Substitutions in a nanobody against acyl-coenzyme A thioesterase THEM4

The target is acyl-coenzyme A thioesterase THEM4 from an unclassified Desulfotomaculum.

Target sequence: MEDRRNNLCIACSSSNPNGFHVEFKLQDNVCRAYFTAGENHQGRNGLMHGGLISTLLDEAMGQLLWSQNKIAVTAEMKISFSLPVSIGEKLLIEARETDSSRRLCKLSAAITLPDEKQAVTAEGKFLPAKLQ

Starting nanobody: QVQLVESGGGLVQAEGSLRLSCLVSGDILSKSSVGWYRQAPGKQREFVARIRPFGTIEYADSVRGRFTISKDNSKKTLYLQMGSLQPEDTAVYYCRLVNTRDYWGQGTQVTVSS

Co-folded model of the target and the binder:
Amino acid sequence: MEDRRNNLCIACSSSNPNGFHVEFKLQDNVCRAYFTAGENHQGRNGLMHGGLISTLLDEAMGQLLWSQNKIAVTAEMKISFSLPVSIGEKLLIEARETDSSRRLCKLSAAITLPDEKQAVTAEGKFLPAKLQ
Amino acid sequence: QVQLVESGGGLVQAEGSLRLSCLVSGDILSKSSVGWYRQAPGKQREFVARIRPFGTIEYADSVRGRFTISKDNSKKTLYLQMGSLQPEDTAVYYCRLVNTRDYWGQGTQVTVSS
């Protein structure tokens, strides 16, 4: 976890001047963070850019694996955008592992709006970088 | 069509206990934020407890340590175990379920007598 703070990760690094600076915390095997998008994160019409939303979801799942001492890379991510995410909303980002084996880790993640509705959900498949 | 049916309310003496149940029609309990809210006469509806979709449990400060929220996905039921009840806990208790839509039950009355 500390090593990610000393890199230039676009999502979580405090050292990347262009990054989101999101701080993820692990509680009860759920990786969680809050994030409020600003004007520089919008795509269309005051909405957060879908690609940046995807970055937050991918990072949440990756951070969970890092907290478990698992080195893995994103192999697949399926994202469902169900509700718009507006600039200025305080978002809850959460991720958990749904299934894993030596060959594949499956995770899910979601972005929840202040009214508790799940605006965006993701399913991710991650490949361990080192198998023994 | 999603329906939430609360039960288990009633009259109880101060310091007593009560367990509320909320039966959820449909197979959405495990995929949703589920919780309890309450509304006392003349007051706004307030948050009591919730289980987020990923399992995190949250309580209002006023009930922490006295109330326990739980769920049983196989029985499609959300529970609220209420202990050390006080007259201030008197309210209509509502079950709430949220995913991309927001669903509320009709409420069950809890009355705590001194």
């Amino acid at each position: 976890m500390e090593d990610r703070r000393n890199n230039l990760c676009i999502a979580c690094s405090s050292s990347n001047p262009n990054g989101f600076h999101v701080e993820f915390k692990l509680q009860d095997n759920v990786c969680r963070a809050y994030f409020t998008a600003g004007e520089n994160h919008q795509g269309r019409n005051g909405l957060m850019h879908g690609g940046l939303i995807s970055t937050l979801l991918d990072e949440a799942m990756g951070q969970l694996l890092w907290s478990q001492n698992k080195i893995a890379v994103t192999a697949e991510m399926k994202i469902s955008f169900s509700l718009p995410v507006s600039i200025g909303e305080k978002l809850l980002i959460e991720a958990r592992e749904t299934d894993s084996s030596r060959r594949l880790c499956k995770l899910s993640a979601a972005i929840t709006l202040p009214d508790e509705k799940q605006a965006v959900t993701a399913e991710g498949k991650f490949l361990p970088a080192k198998l023994q | 069509q999603v329906q939430l049916v609360e039960s288990g309310g009633g009259l109880v003496q101060a310091e007593g206990s009560l367990r509320l149940s909320c039966l959820v029609s449909g197979d959405i309990l495990s995929k949703s934020s589920v919780g309890w809210y309450r509304q006392a006469p003349g007051k706004q509806r307030e948050f009591v407890a919730r289980i987020r979709p990923f399992g995190t449990i949250e309580y209002a400060d006023s009930v922490r340590g006295r109330f326990t929220i739980s769920k049983d996905n196989s029985k499609k039921t959300l529970y609220l175990q209420m202990g050390s009840l006080q007259p201030e806990d008197t309210a209509v208790y509502y079950c709430r379920l949220v995913n991309t839509r927001d669903y509320w039950g009709q409420g069950t009355q809890v009355t705590v007598s001194s």

Every structure and outcome here comes from computational prediction and assessment of the interface, with nothing measured.

Were the nanobody to take on V98N, the predicted result would be a large loss of binding. V98, in CDR3, lies against target E116 and K117, and with asparagine there the complex cannot be modelled reliably. A polar amide may be a poor partner for the aliphatic parts of those side chains. The starting design stays.

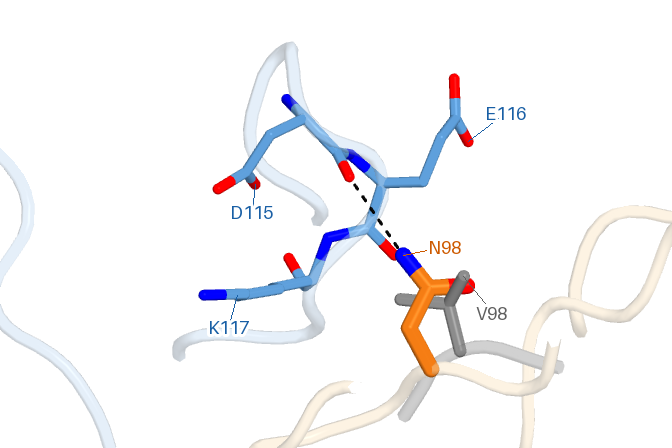
V98N near target D115, E116 and K117, with the old side chain gray, the new one orange and target residues blue. Each close-up shows one of several predicted models, with close polar atoms joined by dashes; only those that persist from model to model count as bonds in the text.

If the starting design is edited by R52N, F54K and V98N, it is expected to bind far less strongly. In CDR2, R52 rests on target L92, while F54 sits on a strand surface formed by target V30, E94, A95, R96, S108 and A109. The variant has no dependable placement, but V98N does that alone, so we learn little about the other two substitutions.

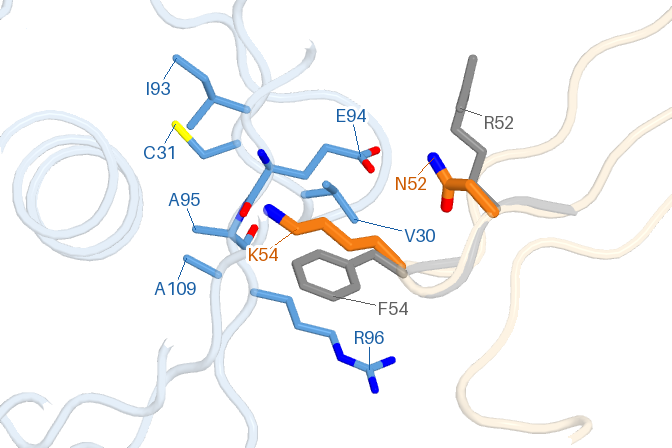
F54K and R52N laid onto the earlier design's pose, with target V30, E94, A95 and R96.

Against the starting design, the R50K variant roughly ties on predicted affinity. Lysine keeps this CDR2 position's salt bridge to target E116 but loses the arginine's packing. The hydrogen bonds from binder S33 and Y37 to that glutamate also go, as does binder R52's contact with target L92. The contacts don't explain why this costs so little. R50 is retained.

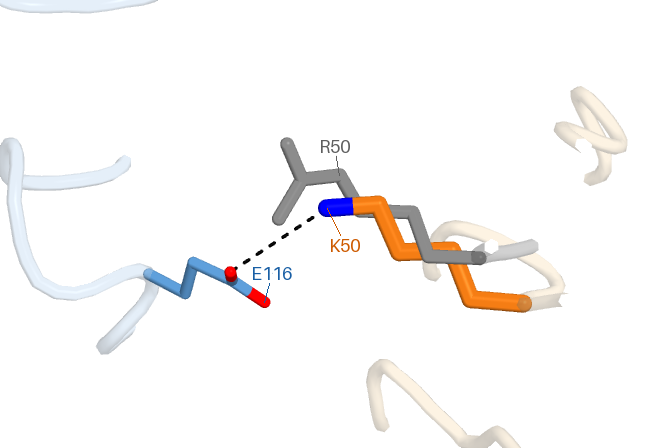
R50K beside target E116.

Introducing K31H, R52E and E58W would bring a large loss of modelled binding. Binder K31 only grazes target Q118 and binder E58 has no consistent partner, so R52 is the one with a real contact to lose. Glutamate there could be repelled by nearby target E94, but with no trustworthy model of the variant and three changes at once, that is a guess.

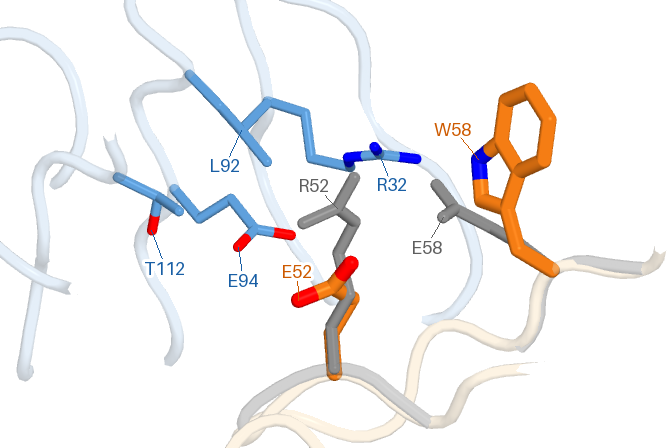
R52E and E58W laid onto the earlier design's pose, with target R32, L92, E94 and T112.

With R50Y, R52V, R96K and D102W, the nanobody is predicted to bind much less strongly. Binder R50 and R96, the latter in CDR3, both form salt bridges to target E116, while binder D102 skims target K117. The variant finds no convincing orientation. Removing one positive charge at the glutamate and reshaping the other is a plausible cause, though nothing isolates it.

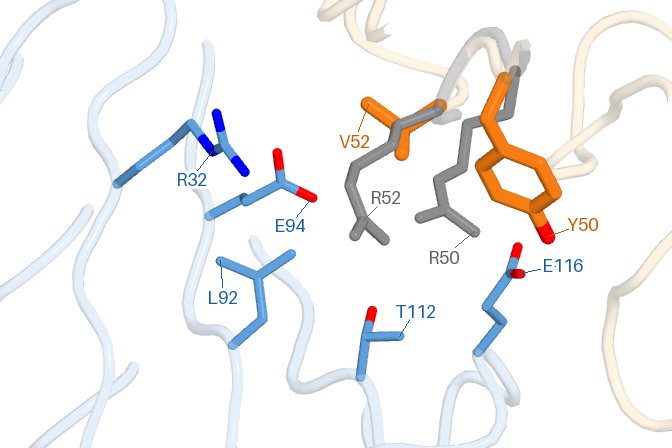
R50Y and R52V laid onto the earlier design's pose, with target L92, T112 and E116.

Compared with the starting design, the F54W, T100I and D102I variant loses heavily on computed affinity. Binder T100 and D102 make only glancing contacts, whereas F54 is closely packed against the target strands. Tryptophan may be too bulky for that site, but the modelled complex is too uncertain to tell, and the isoleucines may contribute.

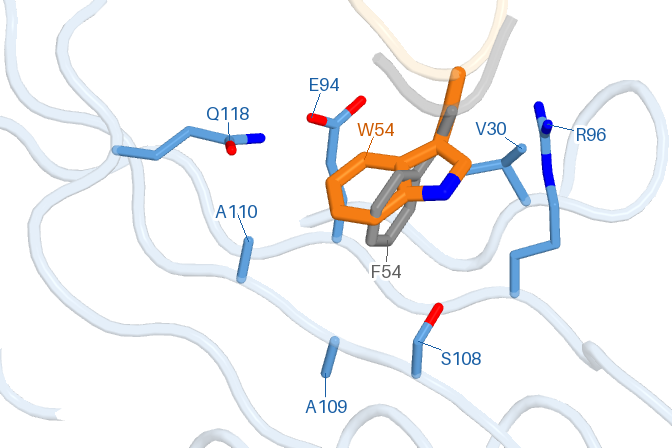
F54W with target V30, E94, R96, S108 and A109.

Were the nanobody to take on G55D, T56K and V98A, the result would be an improvement in predicted binding. Where the glycine had no lasting contact, D55 forms a salt bridge with target R96. K56 lies along target R32, which the threonine only brushed, and binder F54 gains a backbone hydrogen bond to that arginine. A98 still meets target E116 but gives up K117. The new CDR2 contacts seem the likeliest source of the gain, though the substitutions are not tested separately. All three are carried forward in the best design so far.

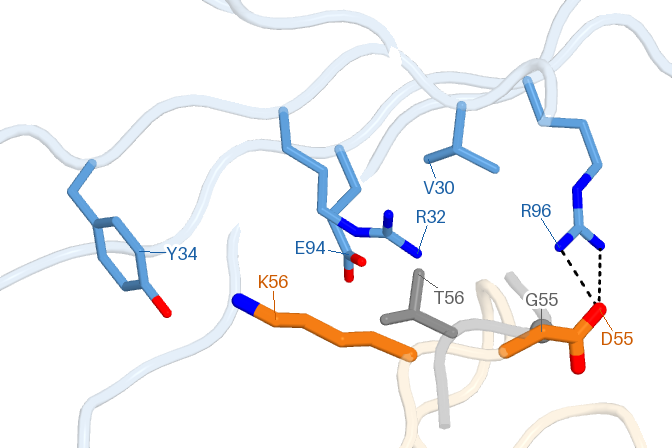
T56K and G55D with target R32, E94 and R96.

If this design is edited by F54K, it is expected to bind far less strongly. The phenyl ring, which now also reaches target A110, covers small nonpolar residues and the stems of longer ones. Lysine offers no flat hydrophobic face and brings a positive charge toward target R96, which probably explains why no reliable complex emerges. Here the loss belongs to position 54 alone.

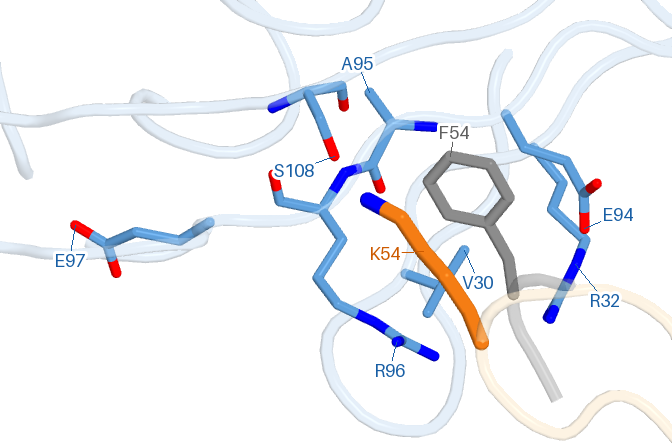
F54K laid onto the earlier design's pose, with target V30, E94, A95 and R96.

Against the best design so far, the S33R, F54L, A98G and R101P variant loses badly on predicted affinity. It gives up the serine that hydrogen-bonds to target E116, the methyl that touches the same glutamate, and the aromatic ring on the strands. Proline replaces a marginal contact with target K117 and could distort CDR3. With no credible model of the complex, the blame cannot be divided.

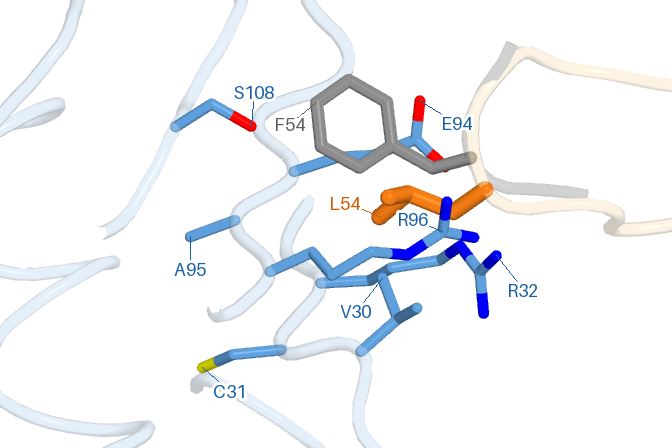
F54L laid onto the earlier design's pose, with target V30, R32, E94 and R96.

Adopting F54P, D55F and R101S would mean a large loss of computed binding. The ring at binder position 54 and the aspartate paired with target R96 disappear together, and the nanobody no longer settles convincingly on the target. Those changes look more damaging than replacing the peripheral R101, but that is an inference.

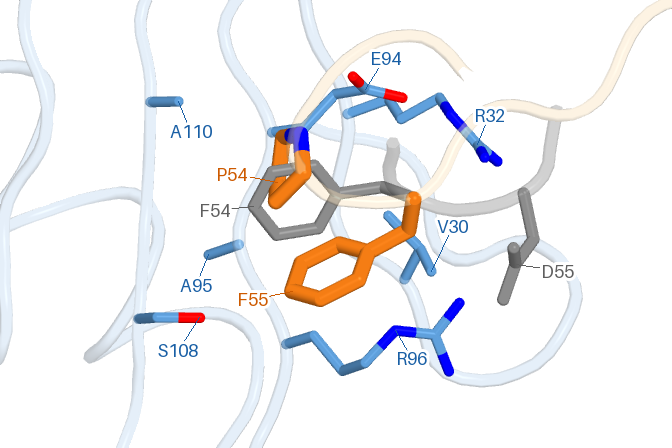
F54P and D55F with target V30, R32, E94 and R96.

Edited by P53I, the nanobody is predicted to bind more strongly. This CDR2 proline only skirts target R96 and Q118, while isoleucine sits firmly against Q118, and over in CDR3, T100 comes to rest on target S82. The larger branched side chain probably fills space that proline left open, though a freer backbone could also help. I53 joins the best design so far.

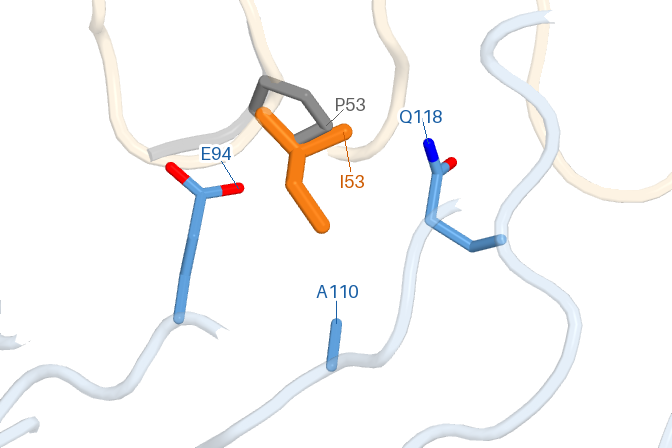
P53I with target E94, A110 and Q118.

Set against that design, the S32G, S33T, R52Y and R101E variant wins on modelled affinity. In CDR1, where serine offered a hydrogen bond to target E116, T33 nestles against that residue, bonds to its backbone and also bonds to target Q118. Y52 keeps the contact with target L92 and extends to T112, a surface that should suit a broad ring. Binder A98 regains target K117, while G32 and E101 remain as marginal as their predecessors. The contacts point to T33 and Y52 without proving either responsible, and all four substitutions are kept.

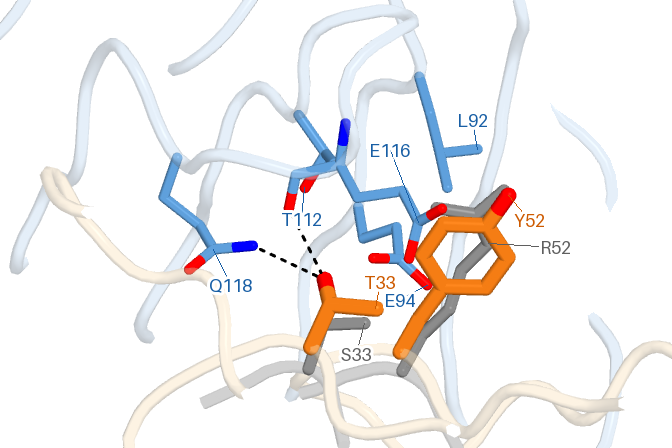
R52Y and S33T with target L92, T112, E116 and Q118.

Were this design to take on T33N, Y52E, I53F and F54Y, the expected result would be a severe loss of binding. All four positions pack directly on the target, and the variant cannot be placed with any certainty. A carboxylate beside target L92, a bulkier group at target Q118, a hydroxyl on the enclosed ring or altered hydrogen bonding at target E116 could each be responsible.

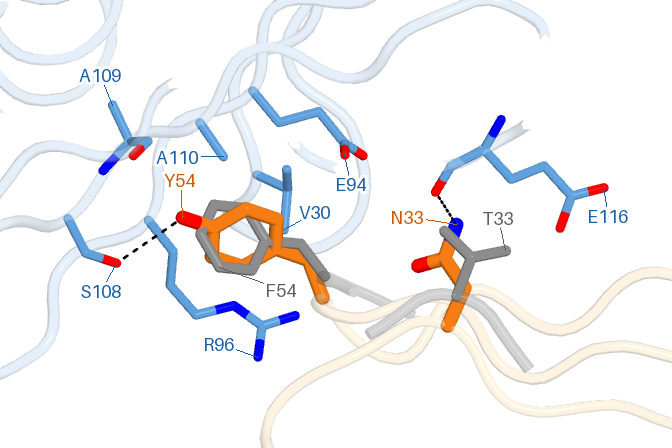
F54Y and T33N with target V30, E94, R96, A110 and E116.

If the best design so far receives Y52H, K56T and E58D, it is predicted to bind less strongly. H52 holds target L92 but loses T112, and D58 drops a faint contact with target Y34. T56 actually touches more than the lysine did, meeting target Q27, V30 and R32 and hydrogen-bonding to E94, but binder F54 loses its backbone bond to target R32. The losses apparently outweigh the additions, and the variant is set aside.

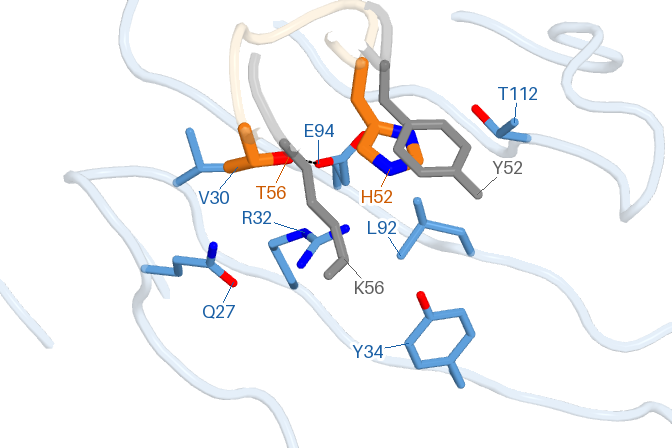
K56T and Y52H with target Q27, R32, L92, E94 and T112.

Against the best design so far, the T33R variant loses by a wide margin on predicted affinity. Threonine fits closely against target E116 and Q118, and arginine leaves no well-defined complex. Although its charge complements the glutamate, binder R50 and R96 are already there, so another long cation probably crowds the site while sacrificing threonine's hydrogen bonds.

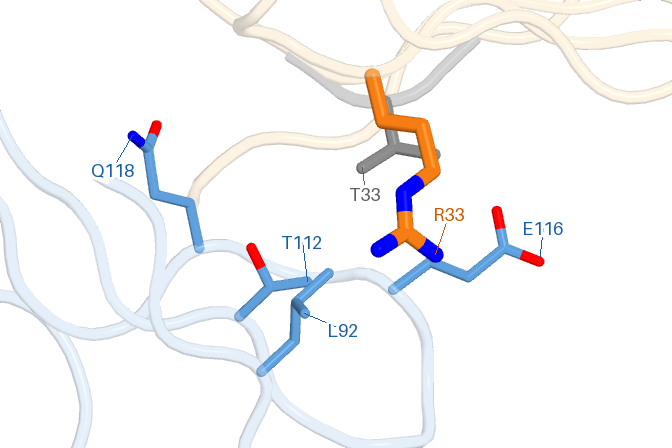
T33R with target L92, T112, E116 and Q118.

The best design overall carries S32G, S33T, R52Y, P53I, G55D, T56K, V98A and R101E. It is predicted to bind far better than the starting nanobody, and its interface is modelled with confidence.

Final sequence: QVQLVESGGGLVQAEGSLRLSCLVSGDILSKGTVGWYRQAPGKQREFVARIYIFDKIEYADSVRGRFTISKDNSKKTLYLQMGSLQPEDTAVYYCRLANTEDYWGQGTQVTVSS

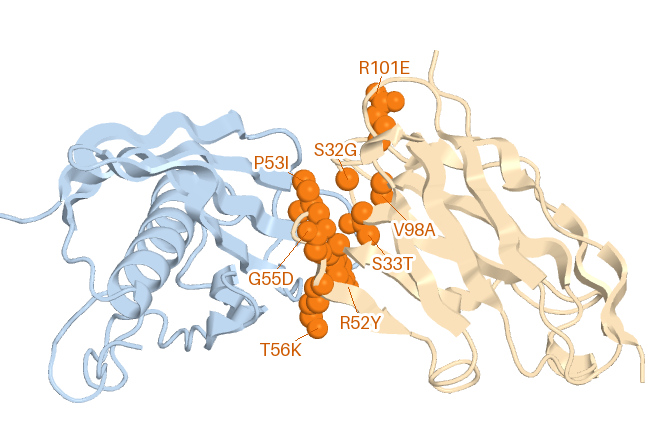
The whole final complex, with the target pale blue, the binder pale orange and side chains that differ from the start as orange spheres.

The predictions favor a binder that holds both the target's D115 to Q118 loop and the neighbouring strands. At the loop, target E116 takes positive charges from binder positions 50 and 96, with lysine about as good as arginine at 50, and hydrogen bonds from framework Y37 and a small hydroxyl residue at 33. A small nonpolar side chain suits binder position 98, and isoleucine at 53 packs against target Q118, whose backbone pairs with that of binder N99. Binder T100 and D102 add contacts with target S82 and K117.

On the strands, the predictions favor phenylalanine at binder position 54, accompanied by tyrosine at 52 over target L92 and T112, aspartate at 55 opposite target R96, and lysine at 56 along target R32, although those three arrive only in combination with other changes. The clearest things to avoid in the binder are lysine at 54, arginine at 33 and asparagine at 98, each sufficient for a large predicted loss. Other replacements of F54, and glutamate at 52, appear only in poorly faring combinations and deserve caution.